# Nanobody mutations at a methionine-containing site on a Phnomibacter thioesterase

A methionine on a helix of the target, a Phnomibacter thioesterase, lay where the framework and loops of the starting nanobody converged. All structures and binding outcomes described here were computed, not measured.

Target sequence (possibly a single domain): MPRIKIPQLSHYPFSVDIPVRISDLNYADHVGNDSFLSIMHDARMLYLMSRGYSEMNVEGFGLIMADAGVEYKAQLKYGDVVKVEVGLDDFSSVGFDVYYRLTVQRNGQHKIAALGKTGMVLFDFQAQKMTPISDELKARLIG

Starting nanobody: EVQLVESGGGVVQPGGSLRLSCVASRINLSYRSMAWYRQTPGNQRDWLATILSDGREFYADSVKGRFTVSRDNAKNTVYLQMNSLRPEDTALYYCRDVEGGYWGQGTLVTVSS

In silico complex, binder last:
């Protein structure tokens, strides 16, 4: 089975700096592989906030995650500040992908630490079903 | 119902400072992620800063290093300290309870010489 390859987008409309916390580290003093997903989650949450939303409230609906993938390229350690660039792509009738590019400064250069992707589905919790993403909502999500 | 009331806006010269307050009623802010936004006429609201329920703070690039978000849970209040103000910071400023979707009515900040 080939390795997971996460494409980079040509443009990321959002970025945020997320400092590595001591709680992100594994016993080997590096950010644990599971902690990359937590950093991506923080960035996704902030992306949604920048559009006036939250994961549980996108114009009255919620987002649920259908899948996730991470391509690890470099280790992160305590003291690092991770720049997380976020963009949306691959819209379907009920969902979209969130793409993440995690970079860190090393010797004055930006170095990619990871590339990530999460598949998100718009969900109506009252009706208990997936719900369509209108063209107008797509435009507001993209910003 | 839930109310968020912003205050502290006013007229200030470029390079000046203001501190905005957002007082909440009928919700407990200690369990909430709170955010500040601003809006100029004819434009959508721009996100500026978020303070998470766990105390972590995040900032838009346009205000990083100049603005600081904070909270005082005893007063059920969130603050936005704005330093080194520029004319382009002139806007109506809003706080928001992100999870609940509640907005305040806004407080006007004018930066002009």

Numbering is sequential along each chain rather than by an antibody scheme, and all mutations are in the binder. The methionine, target M49, shared its helix with D42, M45, L46 and S50. Beside it lay a target strand carrying F14 and V16, a loop carrying R21, and a loop running from G52 to N57. Each variant was built on and compared with the working design, the best so far.

## The charged edge and the flanks of the helix

In the starting design, binder R56 formed a salt bridge with target D42 while lying against the like-charged R21. Binder S33 grazed target M49, and binder E99 grazed target S54 and N57. S33F/R56W/E99G was predicted to bind much more weakly, and no reliable model of the complex emerged. Lost charge pairing, added bulk and a more flexible CDR3 were all possible causes.

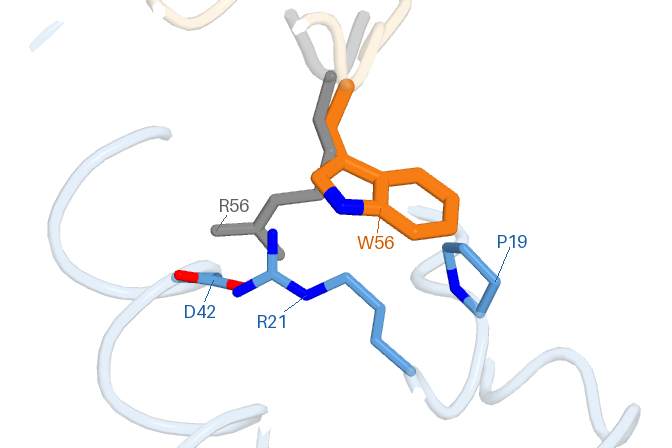
R56W near target P19, R21 and D42, with the old side chain gray, the new one orange and target residues blue. The close-ups each come from a single predicted structure, whose polar contacts are dashed; the text goes by what most predictions agree on, which may be fewer bonds.

R56K/R96K exchanged two arginines for lysines, including binder R96, which packed against target G52 and hydrogen-bonded to its backbone. The result was a large predicted loss, with no dependable placement of the binder. Keeping both positive charges was not enough.

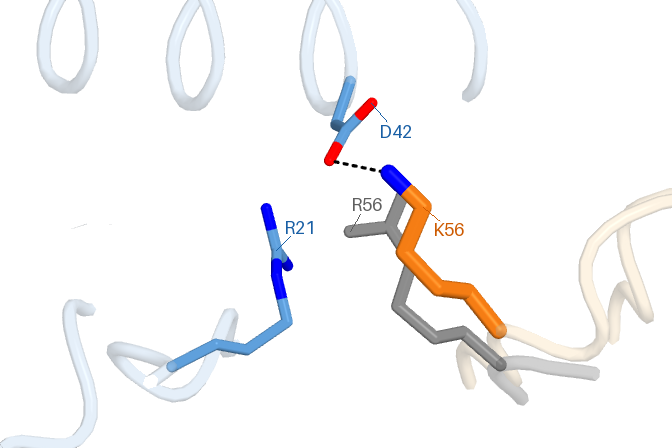
R56K beside target R21 and D42.

S33N/E99D altered the light contacts with target M49, S54 and N57. Predicted binding was stronger, and this became the working design. Binder N33 now brushed target M45, and binder D99 brushed target S54. Contacts this faint did not explain the gain.

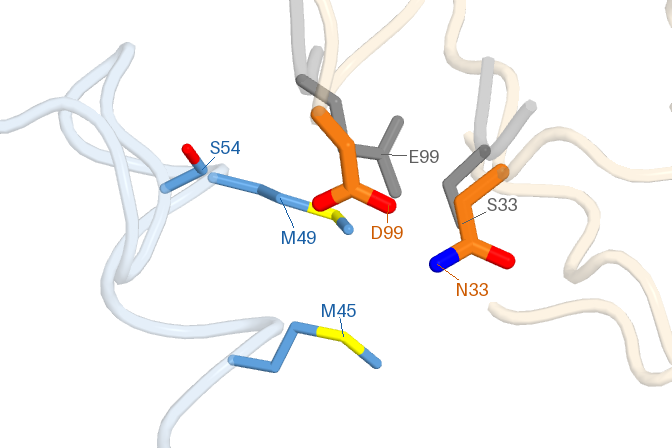
S33N and E99D with target M45, M49 and S54.

## The hydrophobic patch beside the strand

Binder F58 rested on target V16, I18 and L46. F58L/R96S/D99H replaced that ring, along with the side chains touching target G52 and S54. The variant was predicted to bind far more weakly. Its placement was uncertain, so the loss could not be traced to any contact.

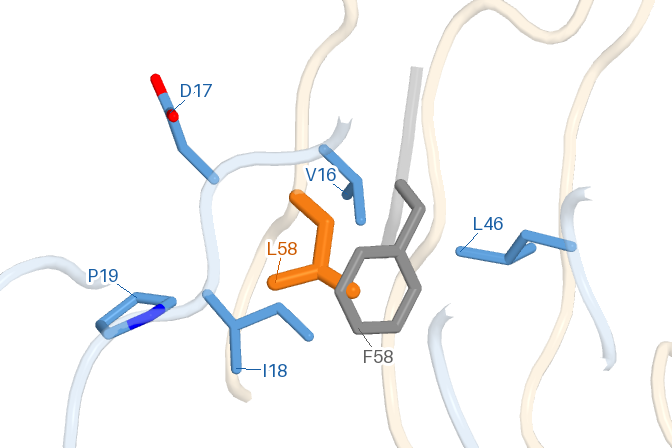
F58L near target V16, I18 and L46.

L52Y/F58Y/R96A changed the binder leucine lying on target M45, the ring on the hydrophobic patch and the arginine bonded to target G52. It gave a large predicted gain and was carried forward. Binder Y58 kept the old ring's contacts, Y52 only skimmed the helix, and A96 made no lasting contact. Elsewhere, binder Y37 gained packing on target G52, while binder V98 packed on target Y53 and formed a backbone hydrogen bond with N57. Removing the arginine may have let CDR3 settle against this loop, although the mutation was not tested alone.

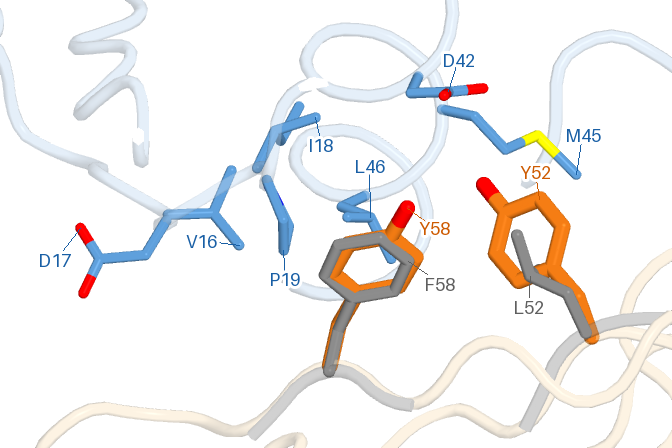
L52Y and F58Y with target V16, I18, D42, M45 and L46.

Y58A/G100Y/G101D removed the ring from the patch and replaced two binder glycines that grazed target N57. Predicted binding was weaker. Binder Y100 packed on target M56 and binder D101 hydrogen-bonded to target N57, but binder A58 reached only target L46. The framework residues Y37 and W47 also lost packing on target M49 and F14, respectively, which may have outweighed the additions.

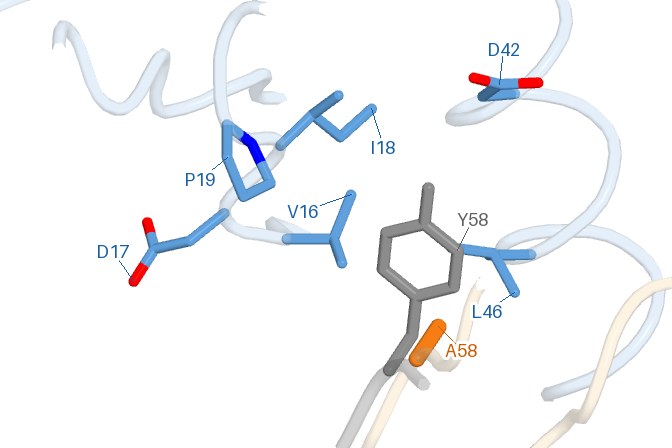
Y58A with target V16, I18 and L46.

S53T/Y58A/G101D repeated two of those mutations and changed binder S53, which had no steady target contact. This time the predicted loss was large. Binder T53 stayed clear of the target, A58 touched only target L46, and D101 barely reached target N57. Binder Y52 gained packing on target M45, and the contacts did not account for the size of the loss.

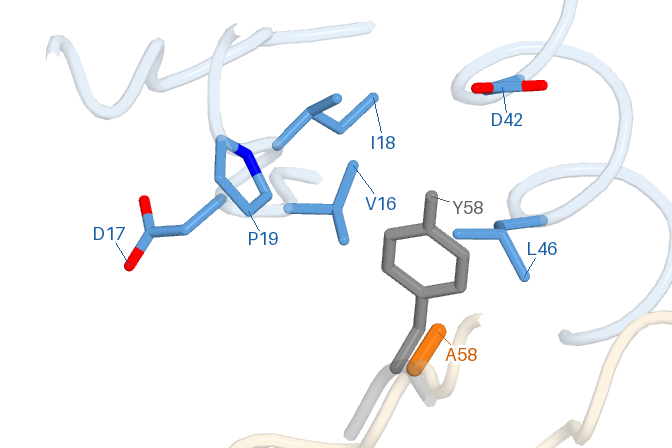
Y58A beside target V16, I18, D42 and L46.

## The helix face

Binder T50 packed on target L46 and M49, Y52 skimmed target D42, M45 and L46, and R56 paired with target D42. T50Y/Y52K/R56W was predicted to bind much more weakly. Binder K52 took over the salt bridge, again close to target R21, and binder W56 packed on target P19 and R21. Binder Y50 kept the threonine's partners, but the nanobody shifted and its Y37 lost its hold on target M49 and G52. The added bulk may have pushed the framework off the helix.

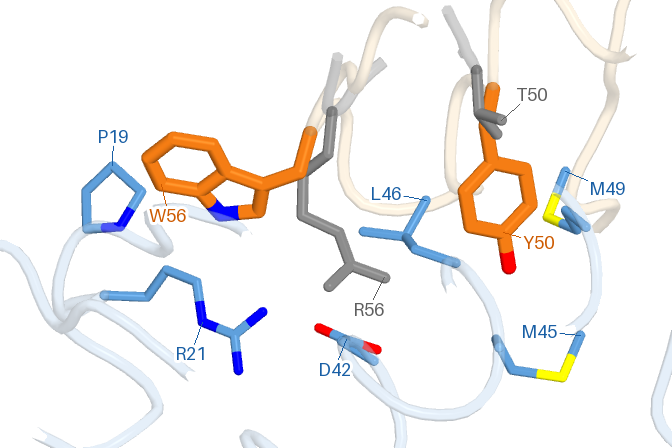
T50Y and R56W with target R21, D42, L46 and M49.

## CDR3 and the loop after the helix

Binder V98 packed on target Y53 and S54 and bonded through its backbone to N57. Binder A35 had no steady contact, and G101 grazed target N57. A35I/V98L/G101T produced a large predicted loss and no trustworthy complex. All three side chains grew, so crowding was plausible but unconfirmed.

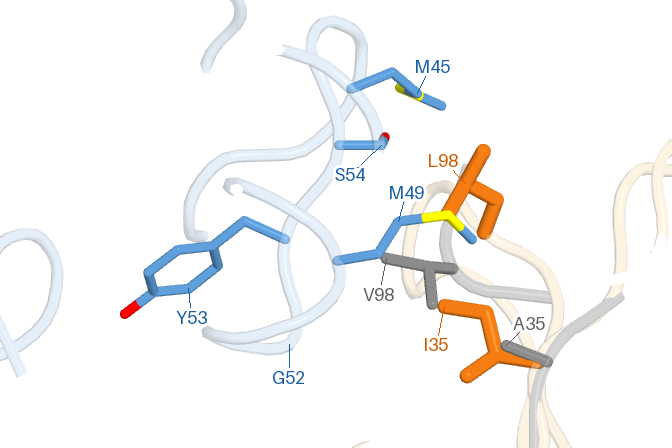
A35I and V98L near target M49, Y53 and S54.

Y52V/V98Y/D99Y changed the tyrosine skimming the helix, the valine on the target loop and binder D99, which by now hydrogen-bonded to target S54 and packed on M56. Predicted binding was far weaker, and the binder could not be positioned reliably. Two adjacent rings may have been too much for this closely fitted segment.

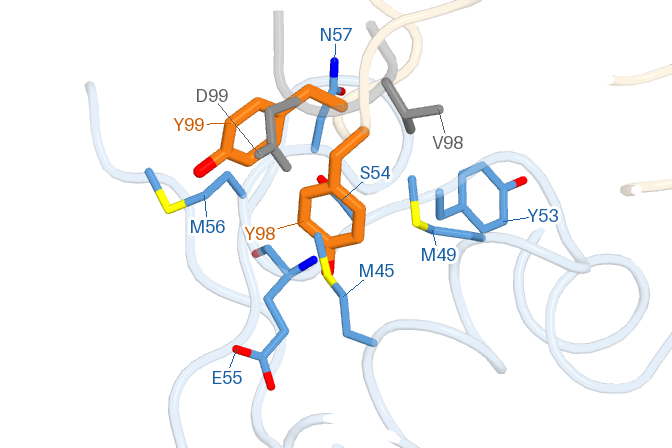
V98Y and D99Y near target Y53, S54, M56 and N57.

Y52A/R56Q/D99Q removed the ring over the helix, the charge paired with target D42 and the carboxylate bonded to target S54. A large predicted loss followed, with the nanobody in a different orientation. Binder Q56 had no steady contact, while Q99 met target R51, Y53 and R140. Changing polar contacts at both ends of the site may have released the original arrangement.

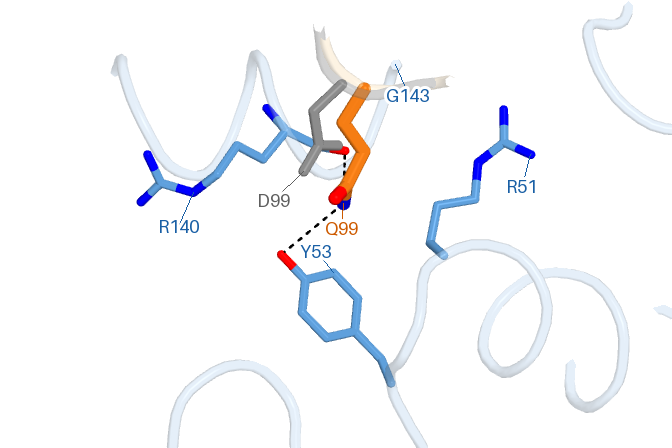
D99Q with target R51, Y53 and R140.

## CDR2 and CDR3 across the site

Y52L/S53T/Y58A replaced the binder tyrosines over the helix and the patch, plus the non-contacting serine. The variant was predicted to bind more weakly. Binder L52 packed on target M45 and L46, and binder D54 gained a salt bridge with target R21. However, binder A58 kept only target L46 and binder Y37 lost packing on target M49, perhaps offsetting those gains.

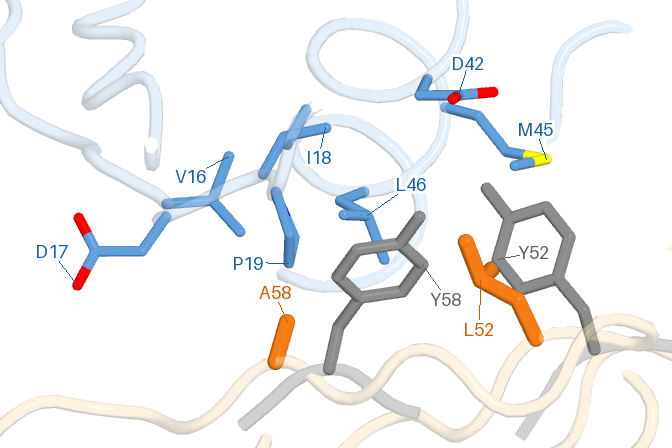
Y52L and Y58A with target V16, I18, M45 and L46.

Y52R/D99N/G100D put a positive charge over the helix, neutralized the aspartate bonded to target S54 and added an acid in place of the glycine grazing target N57. Predicted binding was much weaker. No convincing complex was obtained, leaving the cause unresolved.

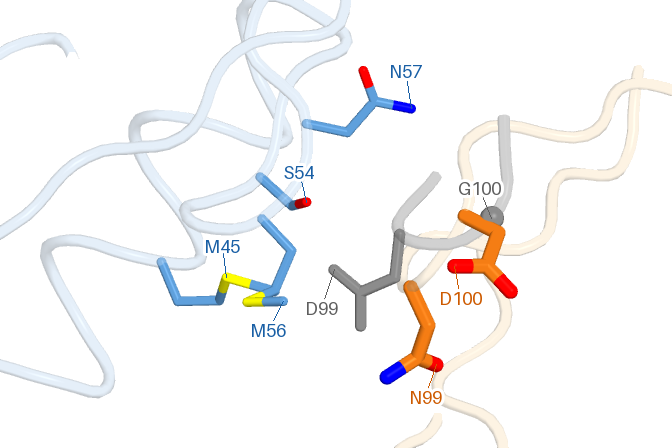
D99N and G100D near target S54, M56 and N57.

Y31L/Y52L/A96R changed the tyrosine skimming the helix and two binder residues without steady contacts. The outcome was a predicted loss. Binder L31 remained out of contact and L52 packed on target M45. Binder R96 regained its bond to target G52, while binder V98 lost its Y53 packing and its backbone bond to target N57. This reversal supported the inference that arginine at 96 hindered the fit of CDR3.

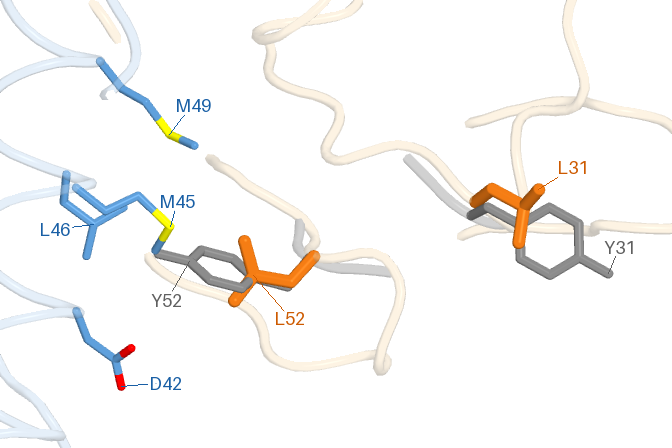
Y31L and Y52L with target D42, M45, L46 and M49.

T50D/Y58F/G100P altered the binder residues on target L46 and M49, on the hydrophobic patch and beside target N57. It was predicted to bind far more weakly and had no reliable placement. Phenylalanine at 58 had been accommodated earlier, so a carboxylate against nonpolar side chains or a proline constraining CDR3 seemed likelier causes.

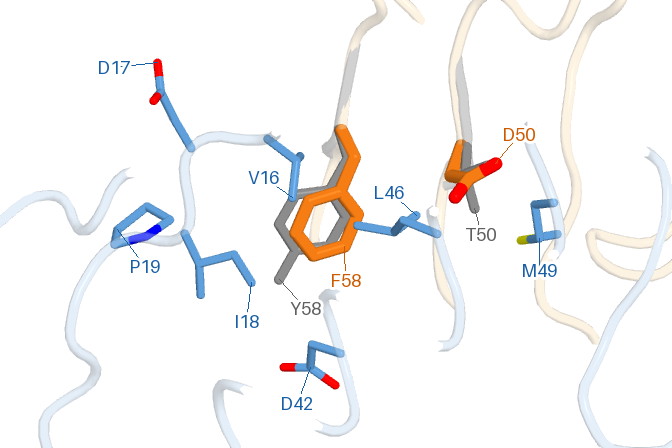
T50D and Y58F near target V16, I18, L46 and M49.

A35P/Y52Q/V98I changed the non-contacting alanine, the tyrosine over the helix and the valine on target Y53 and S54. Predicted binding was essentially unchanged, and the working design was retained. Binder P35 packed on target M49 and binder Q52 on target M45. Binder I98 preserved the valine's contacts and added target G52, perhaps because both side chains branch at the β-carbon.

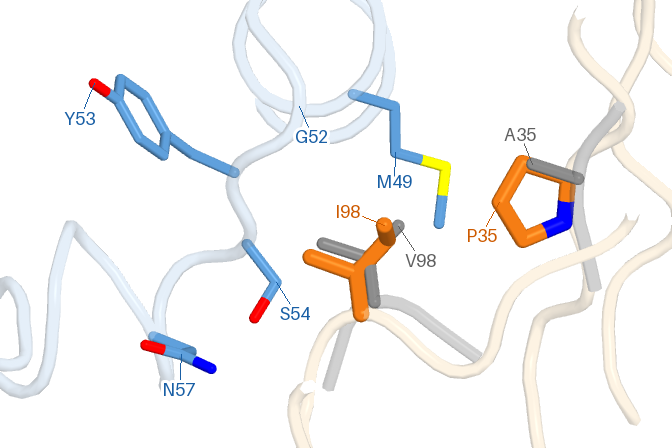
A35P and V98I with target M49, G52, Y53, S54 and N57.

Y52L/R56A/Y58A replaced the two binder tyrosines over the helix and the patch, and the arginine lying between target D42 and R21. Predicted binding was stronger, and it became the working design. Binder L52 packed on target D42, M45 and L46, A56 on D42, and A58 on V16 and L46. Binder N33 gained packing on target M49, and binder D54 paired with target R21, though close to the like-charged D42. Binder Y37 lost its packing on target M49, and binder K64 its salt bridge with target D17.

The earlier Y52L/S53T/Y58A differed only in having T53 and R56. Removing the arginine from beside target R21 may therefore have let CDR2 sit closer, but the absence of S53T could also have mattered.

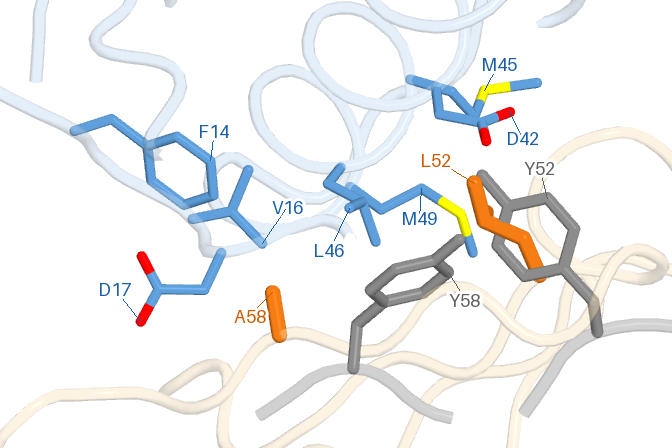
Y52L and Y58A with target V16, D42, M45, L46 and M49.

## The resulting interface

The best design overall carried S33N/R56A/F58A/R96A/E99D relative to the start. It was predicted to bind much more tightly, with a confidently modelled interface.

Final nanobody: EVQLVESGGGVVQPGGSLRLSCVASRINLSYRNMAWYRQTPGNQRDWLATILSDGAEAYADSVKGRFTVSRDNAKNTVYLQMNSLRPEDTALYYCADVDGGYWGQGTLVTVSS

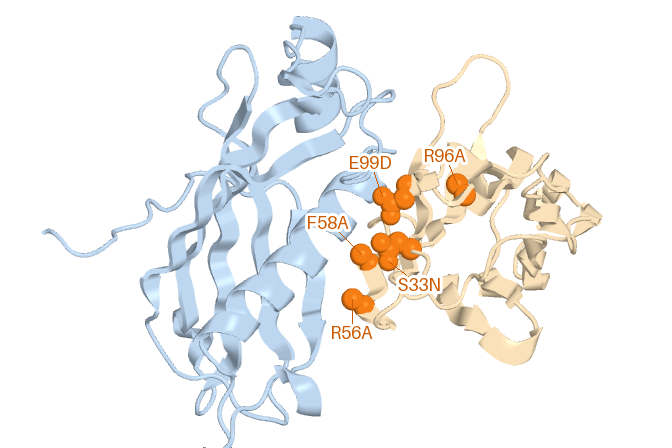
The final complex, with the target pale blue, the binder pale orange and side chains that differ from the start as orange spheres.

The predictions favored compact side chains over the target helix. Binder N33, T50 and L52 covered target M45, L46 and M49, while the framework aromatics supported them: W47 packed on target F14, M49 and S50, and Y37 bonded to the M49 backbone. Along the target's G52–N57 loop, they favored valine or isoleucine at binder 98, aspartate at 99 for hydrogen bonding, and alanine rather than arginine at 96. At the charged edge, binder D54 paired with target R21. Alanines at binder 56 and 58 were favored together with L52 and S53, whereas every variant combining A58 with R56 was a predicted loss.

The predictions argued against bulky or charged residues at binder 50, rings at 56 or 98, positive charge at 52, and replacing S53 or the glycines at 100 and 101. Because these mutations always came in combination, the cautions are inferences rather than isolated effects.